Reading a nanobody interface on a DUF7146 protein

A methionine on a target helix marks this site, touched by both CDR1 and CDR3 of the starting nanobody. The target is a DUF7146 domain-containing protein from Novosphingobium. All structures and binding effects below are computed, not measured.

Target sequence: MRALRTDRLAIPTAGAEAGLMDADGRERQLVGRLRSLWKAAHPITDTPASIYAVMRGFTGSHAALRYHDHVPLGRGADARFRPALLAALEADAGVIALERLFLDPRTGLPADDLDPPKRLLGRPLGAAVRFGAASNVLGLAEGWETAWSAHILLGIPVWAALGADRLSQVTVPERVEHLILLPDDDAPGRHGARRAIETHAQPGRTIETLFPGGGFNDWNDRHRSEGGGGRRWLRQEA

Starting nanobody: QVQLQESGGGLVQAGGSLRLSCAASGNTYSIYSMGWYRQAPGKEREFVAAITLAGNTKYADSVKGRFTISRDNAKNTVYLQMNSLKPEDTAVYYCASNTGDYWGQGTQVTVSS

This is the structural model for those sequences.
Amino acid sequence: MRALRTDRLAIPTAGAEAGLMDADGRERQLVGRLRSLWKAAHPITDTPASIYAVMRGFTGSHAALRYHDHVPLGRGADARFRPALLAALEADAGVIALERLFLDPRTGLPADDLDPPKRLLGRPLGAAVRFGAASNVLGLAEGWETAWSAHILLGIPVWAALGADRLSQVTVPERVEHLILLPDDDAPGRHGARRAIETHAQPGRTIETLFPGGGFNDWNDRHRSEGGGGRRWLRQEA
Amino acid sequence: QVQLQESGGGLVQAGGSLRLSCAASGNTYSIYSMGWYRQAPGKEREFVAAITLAGNTKYADSVKGRFTISRDNAKNTVYLQMNSLKPEDTAVYYCASNTGDYWGQGTQVTVSS
């Protein structure tokens, strides 16, 4: 990556001196920089991120996910640049935040010197990681691995809120007639789903909650165990 | 909860072949993907090959066409068939499950020129 080129924002700050920008100006600059990073990032195919995806039980790629080997971690002069998988949080106006999963580029596994290895960049507001465009139907899940698995298993568009509390915060388009909440099967997920029902209620919209079943916590767990193209192939007496 | 045990390493001449095994025990229902990794002296651990429950495979570029990952569900075992071995394949080979949740202890492969 040529970080200096891809980190530069073309959008001028609104009249403020650089060191005296207000919070809105700093946010606009950050959004401009993260969009430049997203544009510079590559499809995950043939990158360390594709190793991560395979180890999580996925067989392909998706436009919501990209990879870059020079992703900022930290602020200002203390920023370090590291390889990461990027999941784009989109609003109607475009990408406004990124979830960065920092990876060891030789193994494709989460960086073991970071806890957590996933870090949000930007303010997500009503944005979500989008596995497919919303139509008259939309699934809404917590994590992007869960959303991608549910998208594959259920054959519908699924958006990831990136948090149980954010299930109620995502902006769900009015055209969605059937909203399917896909929370993790745990107390935070159940609570977030109940709040999302209240928030997303709209005339003519049905809202249902669908858990993965079978004792699985989330749809990625289910996907990896059976619906992700497989049985328990390492045990005879499963 | 899961124990992984590699075997099949050893000393082999360049151009030779070796088959590594990774036997899984414990809560093997939790295993959804298996990967082989390797670490040469003085180098960082690197990805070699992976296989998923769906049977999809992925290989590092340096081993494509020479190595084959496979599984035997009857034996709870994943294999790495290594053909046309080169001195640069010399390393400790590790088996790992999922996204690095469980690791074996490693098996040494030494390829002499």

Numbering runs sequentially along each chain, without an antibody scheme. Each variant is built from, and compared with, the reference: the best design so far.

1. Does L53F/K58W do anything to binding? Yes, it is predicted to weaken it greatly, so the start remains the reference. In CDR2, Leu53 rests against target Arg224 and Trp233, while Lys58 hydrogen-bonds to target Ser50 and touches Ile51 and Val54. Two bulky rings may fit poorly here, but the variant has no reliable pose to check.

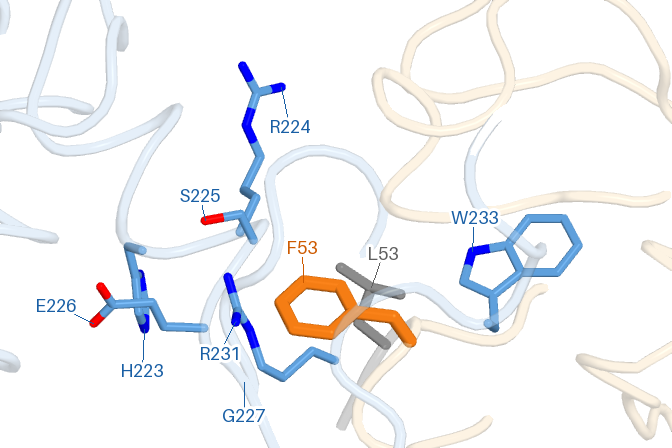
L53F near target Arg224 and Trp233, with the old side chain gray, the new one orange and target residues blue. These views use one predicted model apiece and draw its polar contacts as dashes; the text counts only contacts that most of the models share.

2. After S33V/A54Q, does the nanobody bind more or less avidly? More avidly, by prediction, and this becomes the reference. In CDR1, Val33 gives up serine's hydrogen bond to the target Met55 backbone but offers that residue a nonpolar neighbor. In CDR2, Ala54 only grazes target Gly228, whereas Gln54 hydrogen-bonds to the backbone of target Arg224 and Glu226. Either change could be responsible.

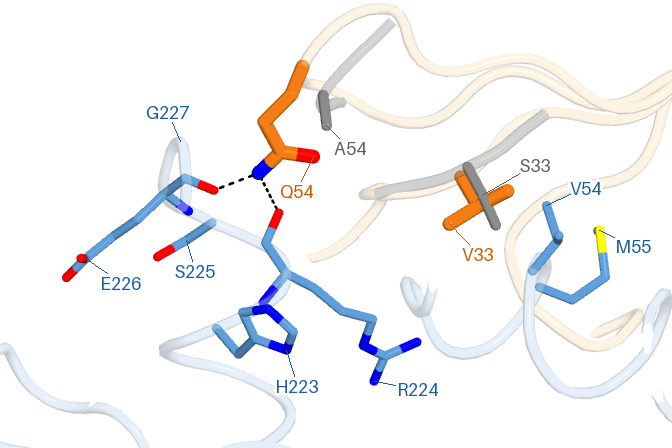
S33V/A54Q with target Met55, Arg224 and Glu226.

3. Would one anticipate Q54E binding less well than the reference? No, better binding is predicted, and Glu54 is carried forward. It loses both of glutamine's hydrogen bonds and keeps contact with target Gly227. The contacts do not explain the gain, though nearby target arginines might favor a negative charge.

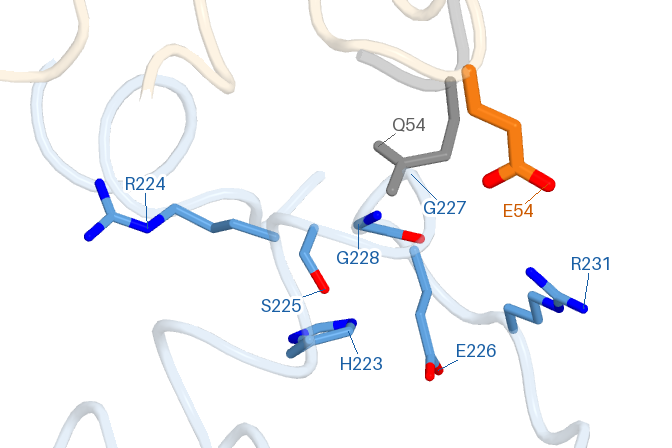
Q54E with target Arg224, Gly227 and Arg231.

4. Is it true that E54G/N98E binds more poorly than the reference? Yes, far more poorly in the model, and it is discarded. Gly54 makes a backbone hydrogen bond with target Gly227. In CDR3, Glu98 forms a salt bridge with target Arg224, which Asn98 hardly reaches. The pose shifts, however, so these attractive pairings may come at a cost to the overall fit.

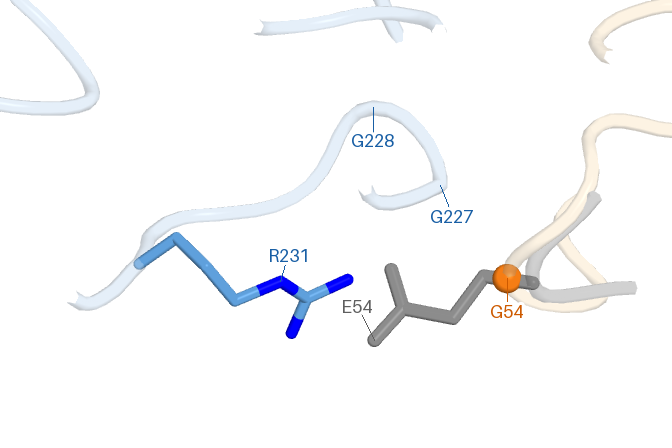
E54G with target Gly227, Gly228 and Arg231.

5. Might E54F/T99F be expected to bind more poorly? Yes, much poorer binding is expected, and the reference stands. In CDR3, Thr99 nestles against target Tyr52, Met55 and Arg56. The variant docks differently: Phe99 meets target Leu153, Arg222, Glu226 and Trp233, while Phe54 leaves target Gly227 for Leu154, Ile156 and Ile180. Perhaps the original arrangement cannot accommodate the rings.

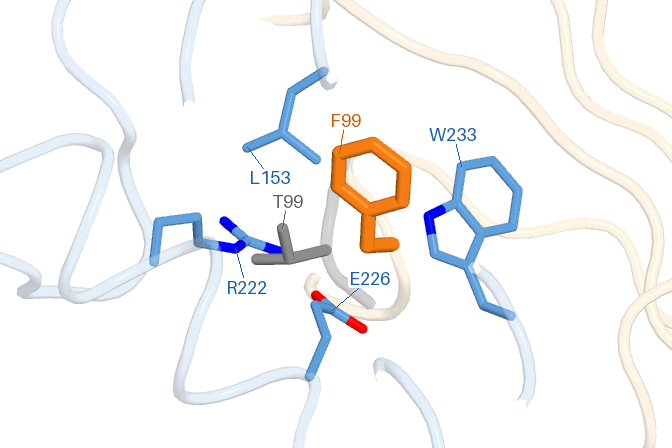
T99F with target Leu153, Arg222, Glu226 and Trp233, the reference laid onto the variant's pose.

6. Is E54A/T99F a gain or a loss for binding? A large predicted loss, so neither change is kept. No dependable pose replaces the contacts of binder Glu54 and Thr99. Phe99 recurs with a different partner, which suggests, without proving, that the space beside target Met55 suits a small side chain.

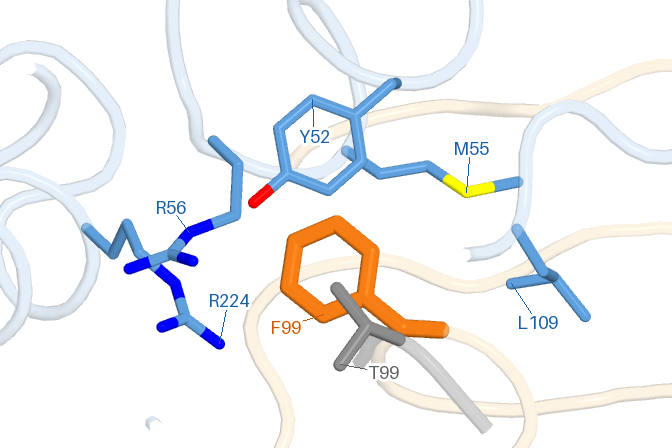
T99F with target Tyr52, Met55 and Arg56.

7. Does Y32P/V33Y affect binding at all? Yes, computed binding falls sharply, and the reference holds. Binder Tyr32 lies against target Arg224 and Ser225, and binder Val33 against target Met55. Proline may distort CDR1, or tyrosine may crowd the methionine, but the variant cannot be placed with confidence.

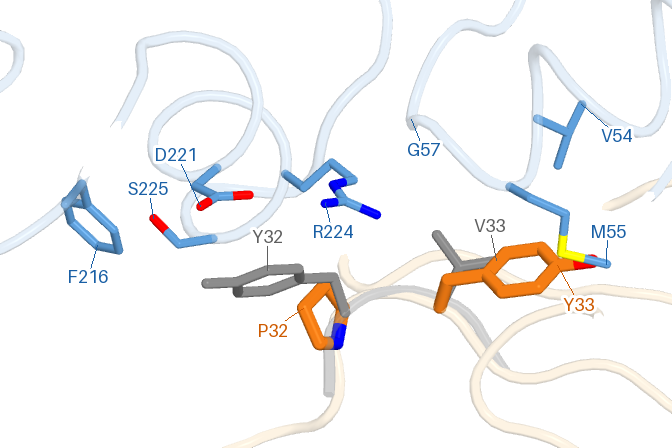
Y32P/V33Y laid onto the reference pose, with target Met55, Arg224 and Ser225.

8. After Y32N/E54Q, is binding more or less avid? More avid in the model, making this the reference. The pose shifts, and Asn32 stays against target Arg224 while adding a hydrogen bond to Ser225. Gln54 regains its bonds to the target backbone at Arg224 and Glu226. This design differs from variant 2 only by Y32N and outranks it, so the small amide appears to suit this polar patch better than the ring.

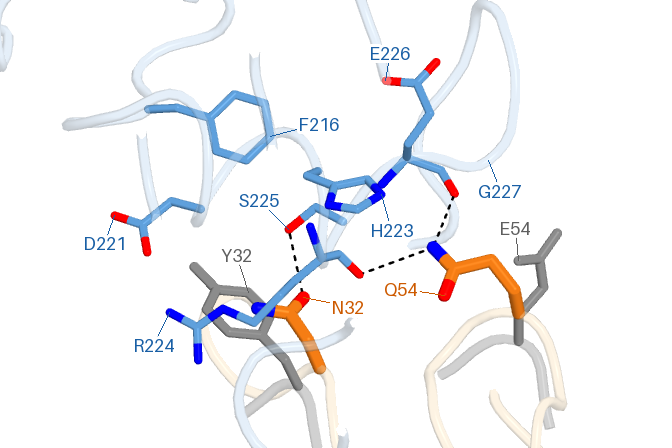
Y32N/E54Q with target Arg224, Ser225 and Glu226.

9. Would one anticipate weaker binding from N32Y/K58N? Yes, much weaker binding is predicted, and both changes are dropped. They replace the side chains that hydrogen-bond to target Ser225 and Ser50. Asparagine also lacks lysine's long hydrocarbon stem for covering target Ile51 and Val54. Without a trustworthy pose, these explanations remain tentative.

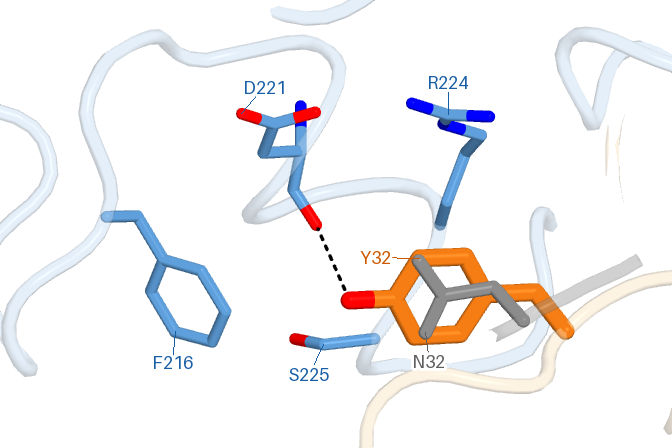
N32Y with target Asp221, Arg224 and Ser225.

10. Is it true that T52H binds more poorly than the reference? Yes, far more poorly by prediction, so Thr52 stays in CDR2. Threonine only brushes target Val54, whereas histidine presses against target Val54, Gly57, Phe58 and Thr59 and hydrogen-bonds to the Phe58 backbone. The pose shifts: binder Asn32 trades its bond to target Ser225 for one to the Arg224 backbone, and binder Tyr37 and Leu53 leave target Leu109 and Ser225, respectively. The larger residue seems to gain contacts by displacing better ones.

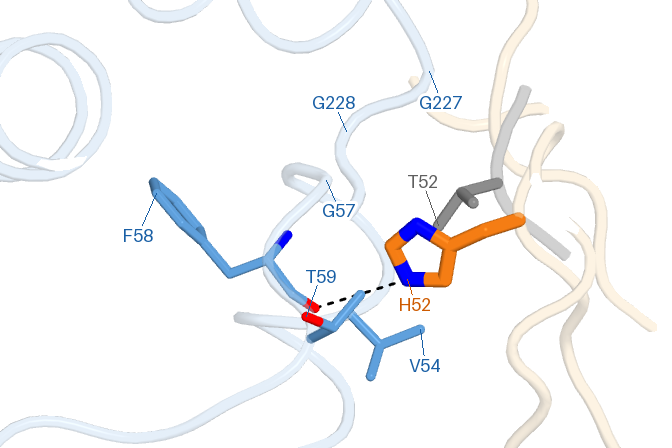
T52H with target Val54, Gly57, Phe58 and Thr59.

11. Might V33Q/L53F be expected to bind more poorly? Yes, poorer binding is expected, and the reference is retained. Gln33 keeps target Met55, reaches Gly57 and hydrogen-bonds to the Arg224 backbone. Binder position 53 moves from target Ser225 to Glu226, and binder Tyr29 gains contacts as the pose shifts. These additions do not account for the decline.

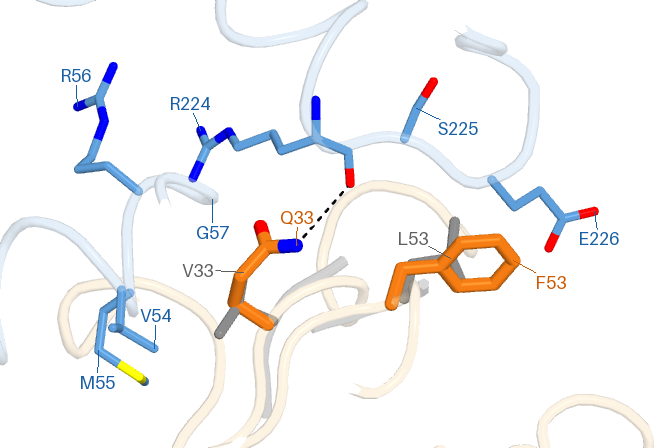
V33Q/L53F with target Met55, Gly57, Arg224 and Glu226.

12. Is N32Y/T99F a gain or a loss? A heavy computed loss, with no credible pose, and it is set aside. Rings replace the binder's amide at target Ser225 and its compact threonine at target Met55. Crowding is plausible at either spot, but neither change is isolated.

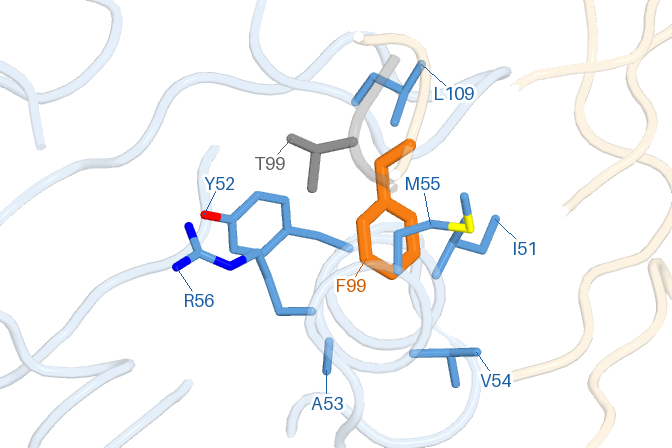
T99F laid onto the reference pose, with target Tyr52, Met55 and Arg56.

13. Does V33D/A50Y do anything to binding? Yes, it is predicted to weaken it severely, leaving the reference in place. Aspartate would put a charge where binder Val33 meets the target's nonpolar Met55. Tyrosine adds bulk where Ala50, in CDR2, skims target Val54 and Met55. Either could hurt, but the pose is too uncertain to tell.

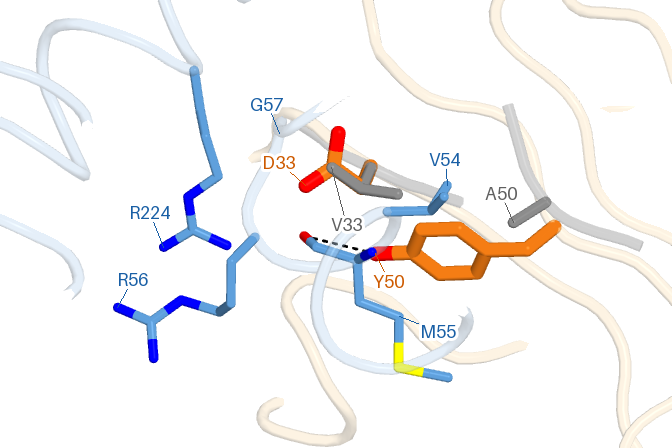
V33D/A50Y with target Val54 and Met55.

14. After Q54L, does the nanobody bind more or less avidly? Far less avidly in the model, so Gln54 stays. Leucine touches target Gly227, but its side chain cannot hydrogen-bond to the Arg224 and Glu226 backbone. The pose shifts, and binder Asn32 loses its bond to target Ser225. Since glutamate does well without glutamine's bonds in variant 3, polarity may matter more than those particular bonds.

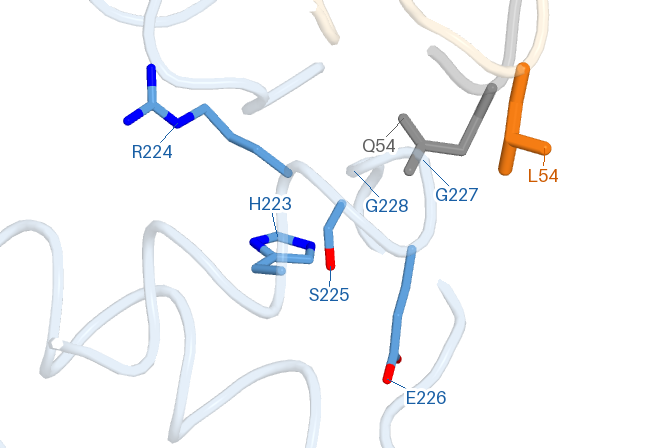
Q54L with target Arg224, Glu226 and Gly227.

15. Would one anticipate Q54H/N98D binding less well? Yes, far weaker binding is predicted, and neither change is adopted. His54 exchanges glutamine's hydrogen bonds for contact with target Gly227, while Asp98 turns a glancing contact with target Arg224 into a salt bridge. The pose shifts, costing binder Asn32 its bond to target Ser225 and binder Leu53 its contact there. The bridge apparently cannot compensate.

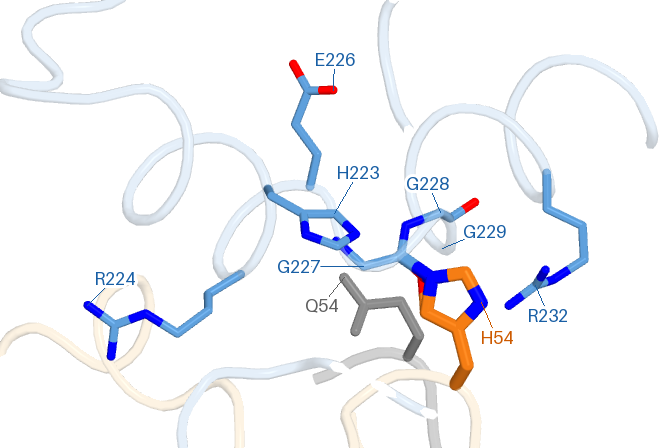
Q54H with target Arg224, Glu226 and Gly227.

16. Is it true that N32Y/L53P binds more poorly? Yes, modelled binding is weaker, and the reference is unchanged. Tyr32 spreads across target Asp221, Arg224 and Ser225 without asparagine's hydrogen bond. Pro53 gives up leucine's contact with target Ser225 and scarcely reaches Arg224. Both changes may loosen the hold on this helix end.

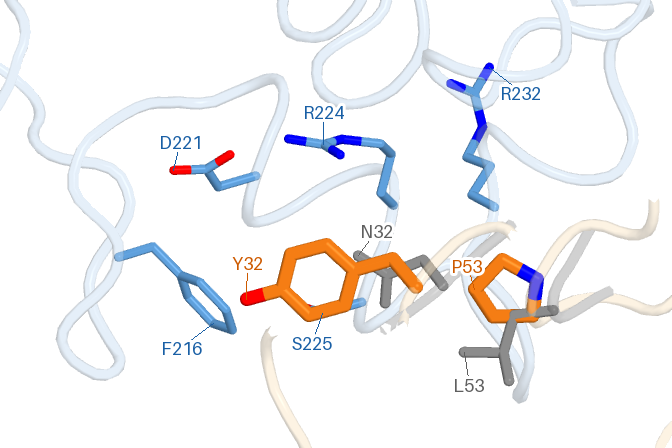
N32Y/L53P with target Asp221, Arg224 and Ser225.

The best design overall is variant 8, carrying Y32N/S33V/A54Q. It is predicted to bind far better than the start, through a confidently modelled interface.

Final sequence: QVQLQESGGGLVQAGGSLRLSCAASGNTYSINVMGWYRQAPGKEREFVAAITLQGNTKYADSVKGRFTISRDNAKNTVYLQMNSLKPEDTAVYYCASNTGDYWGQGTQVTVSS

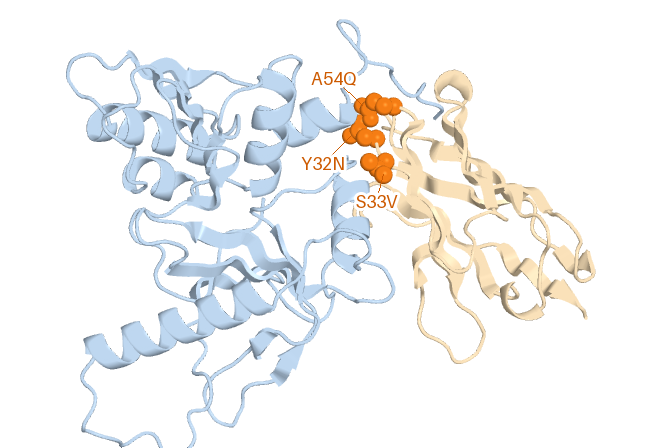
The final complex, target pale blue and binder pale orange, with the Y32N/S33V/A54Q side chains as orange spheres.

The predictions favor compact binder residues, Val33 and Thr99, around target Met55. Along target Arg224 to Glu226, they favor a small amide at binder position 32, leucine at 53, and glutamine or possibly glutamate at 54. Binder Lys58 supplies a hydrogen bond to target Ser50 and a long chain over Ile51 and Val54. The framework, never varied here, also contributes: binder Tyr37, Arg45, Phe47 and Trp103 cover the target loop bearing Thr107 and Leu109, and binder Glu44 forms a salt bridge with target Arg106.

The predictions most directly disfavor histidine at binder position 52 and leucine at 54. Paired changes also caution against aromatic rings at 33, 50, 53, 54, 58 and 99, proline at 32 or 53, and acids at 33 or 98. On this target, an added contact is worth pursuing only if the fit of the whole interface survives it.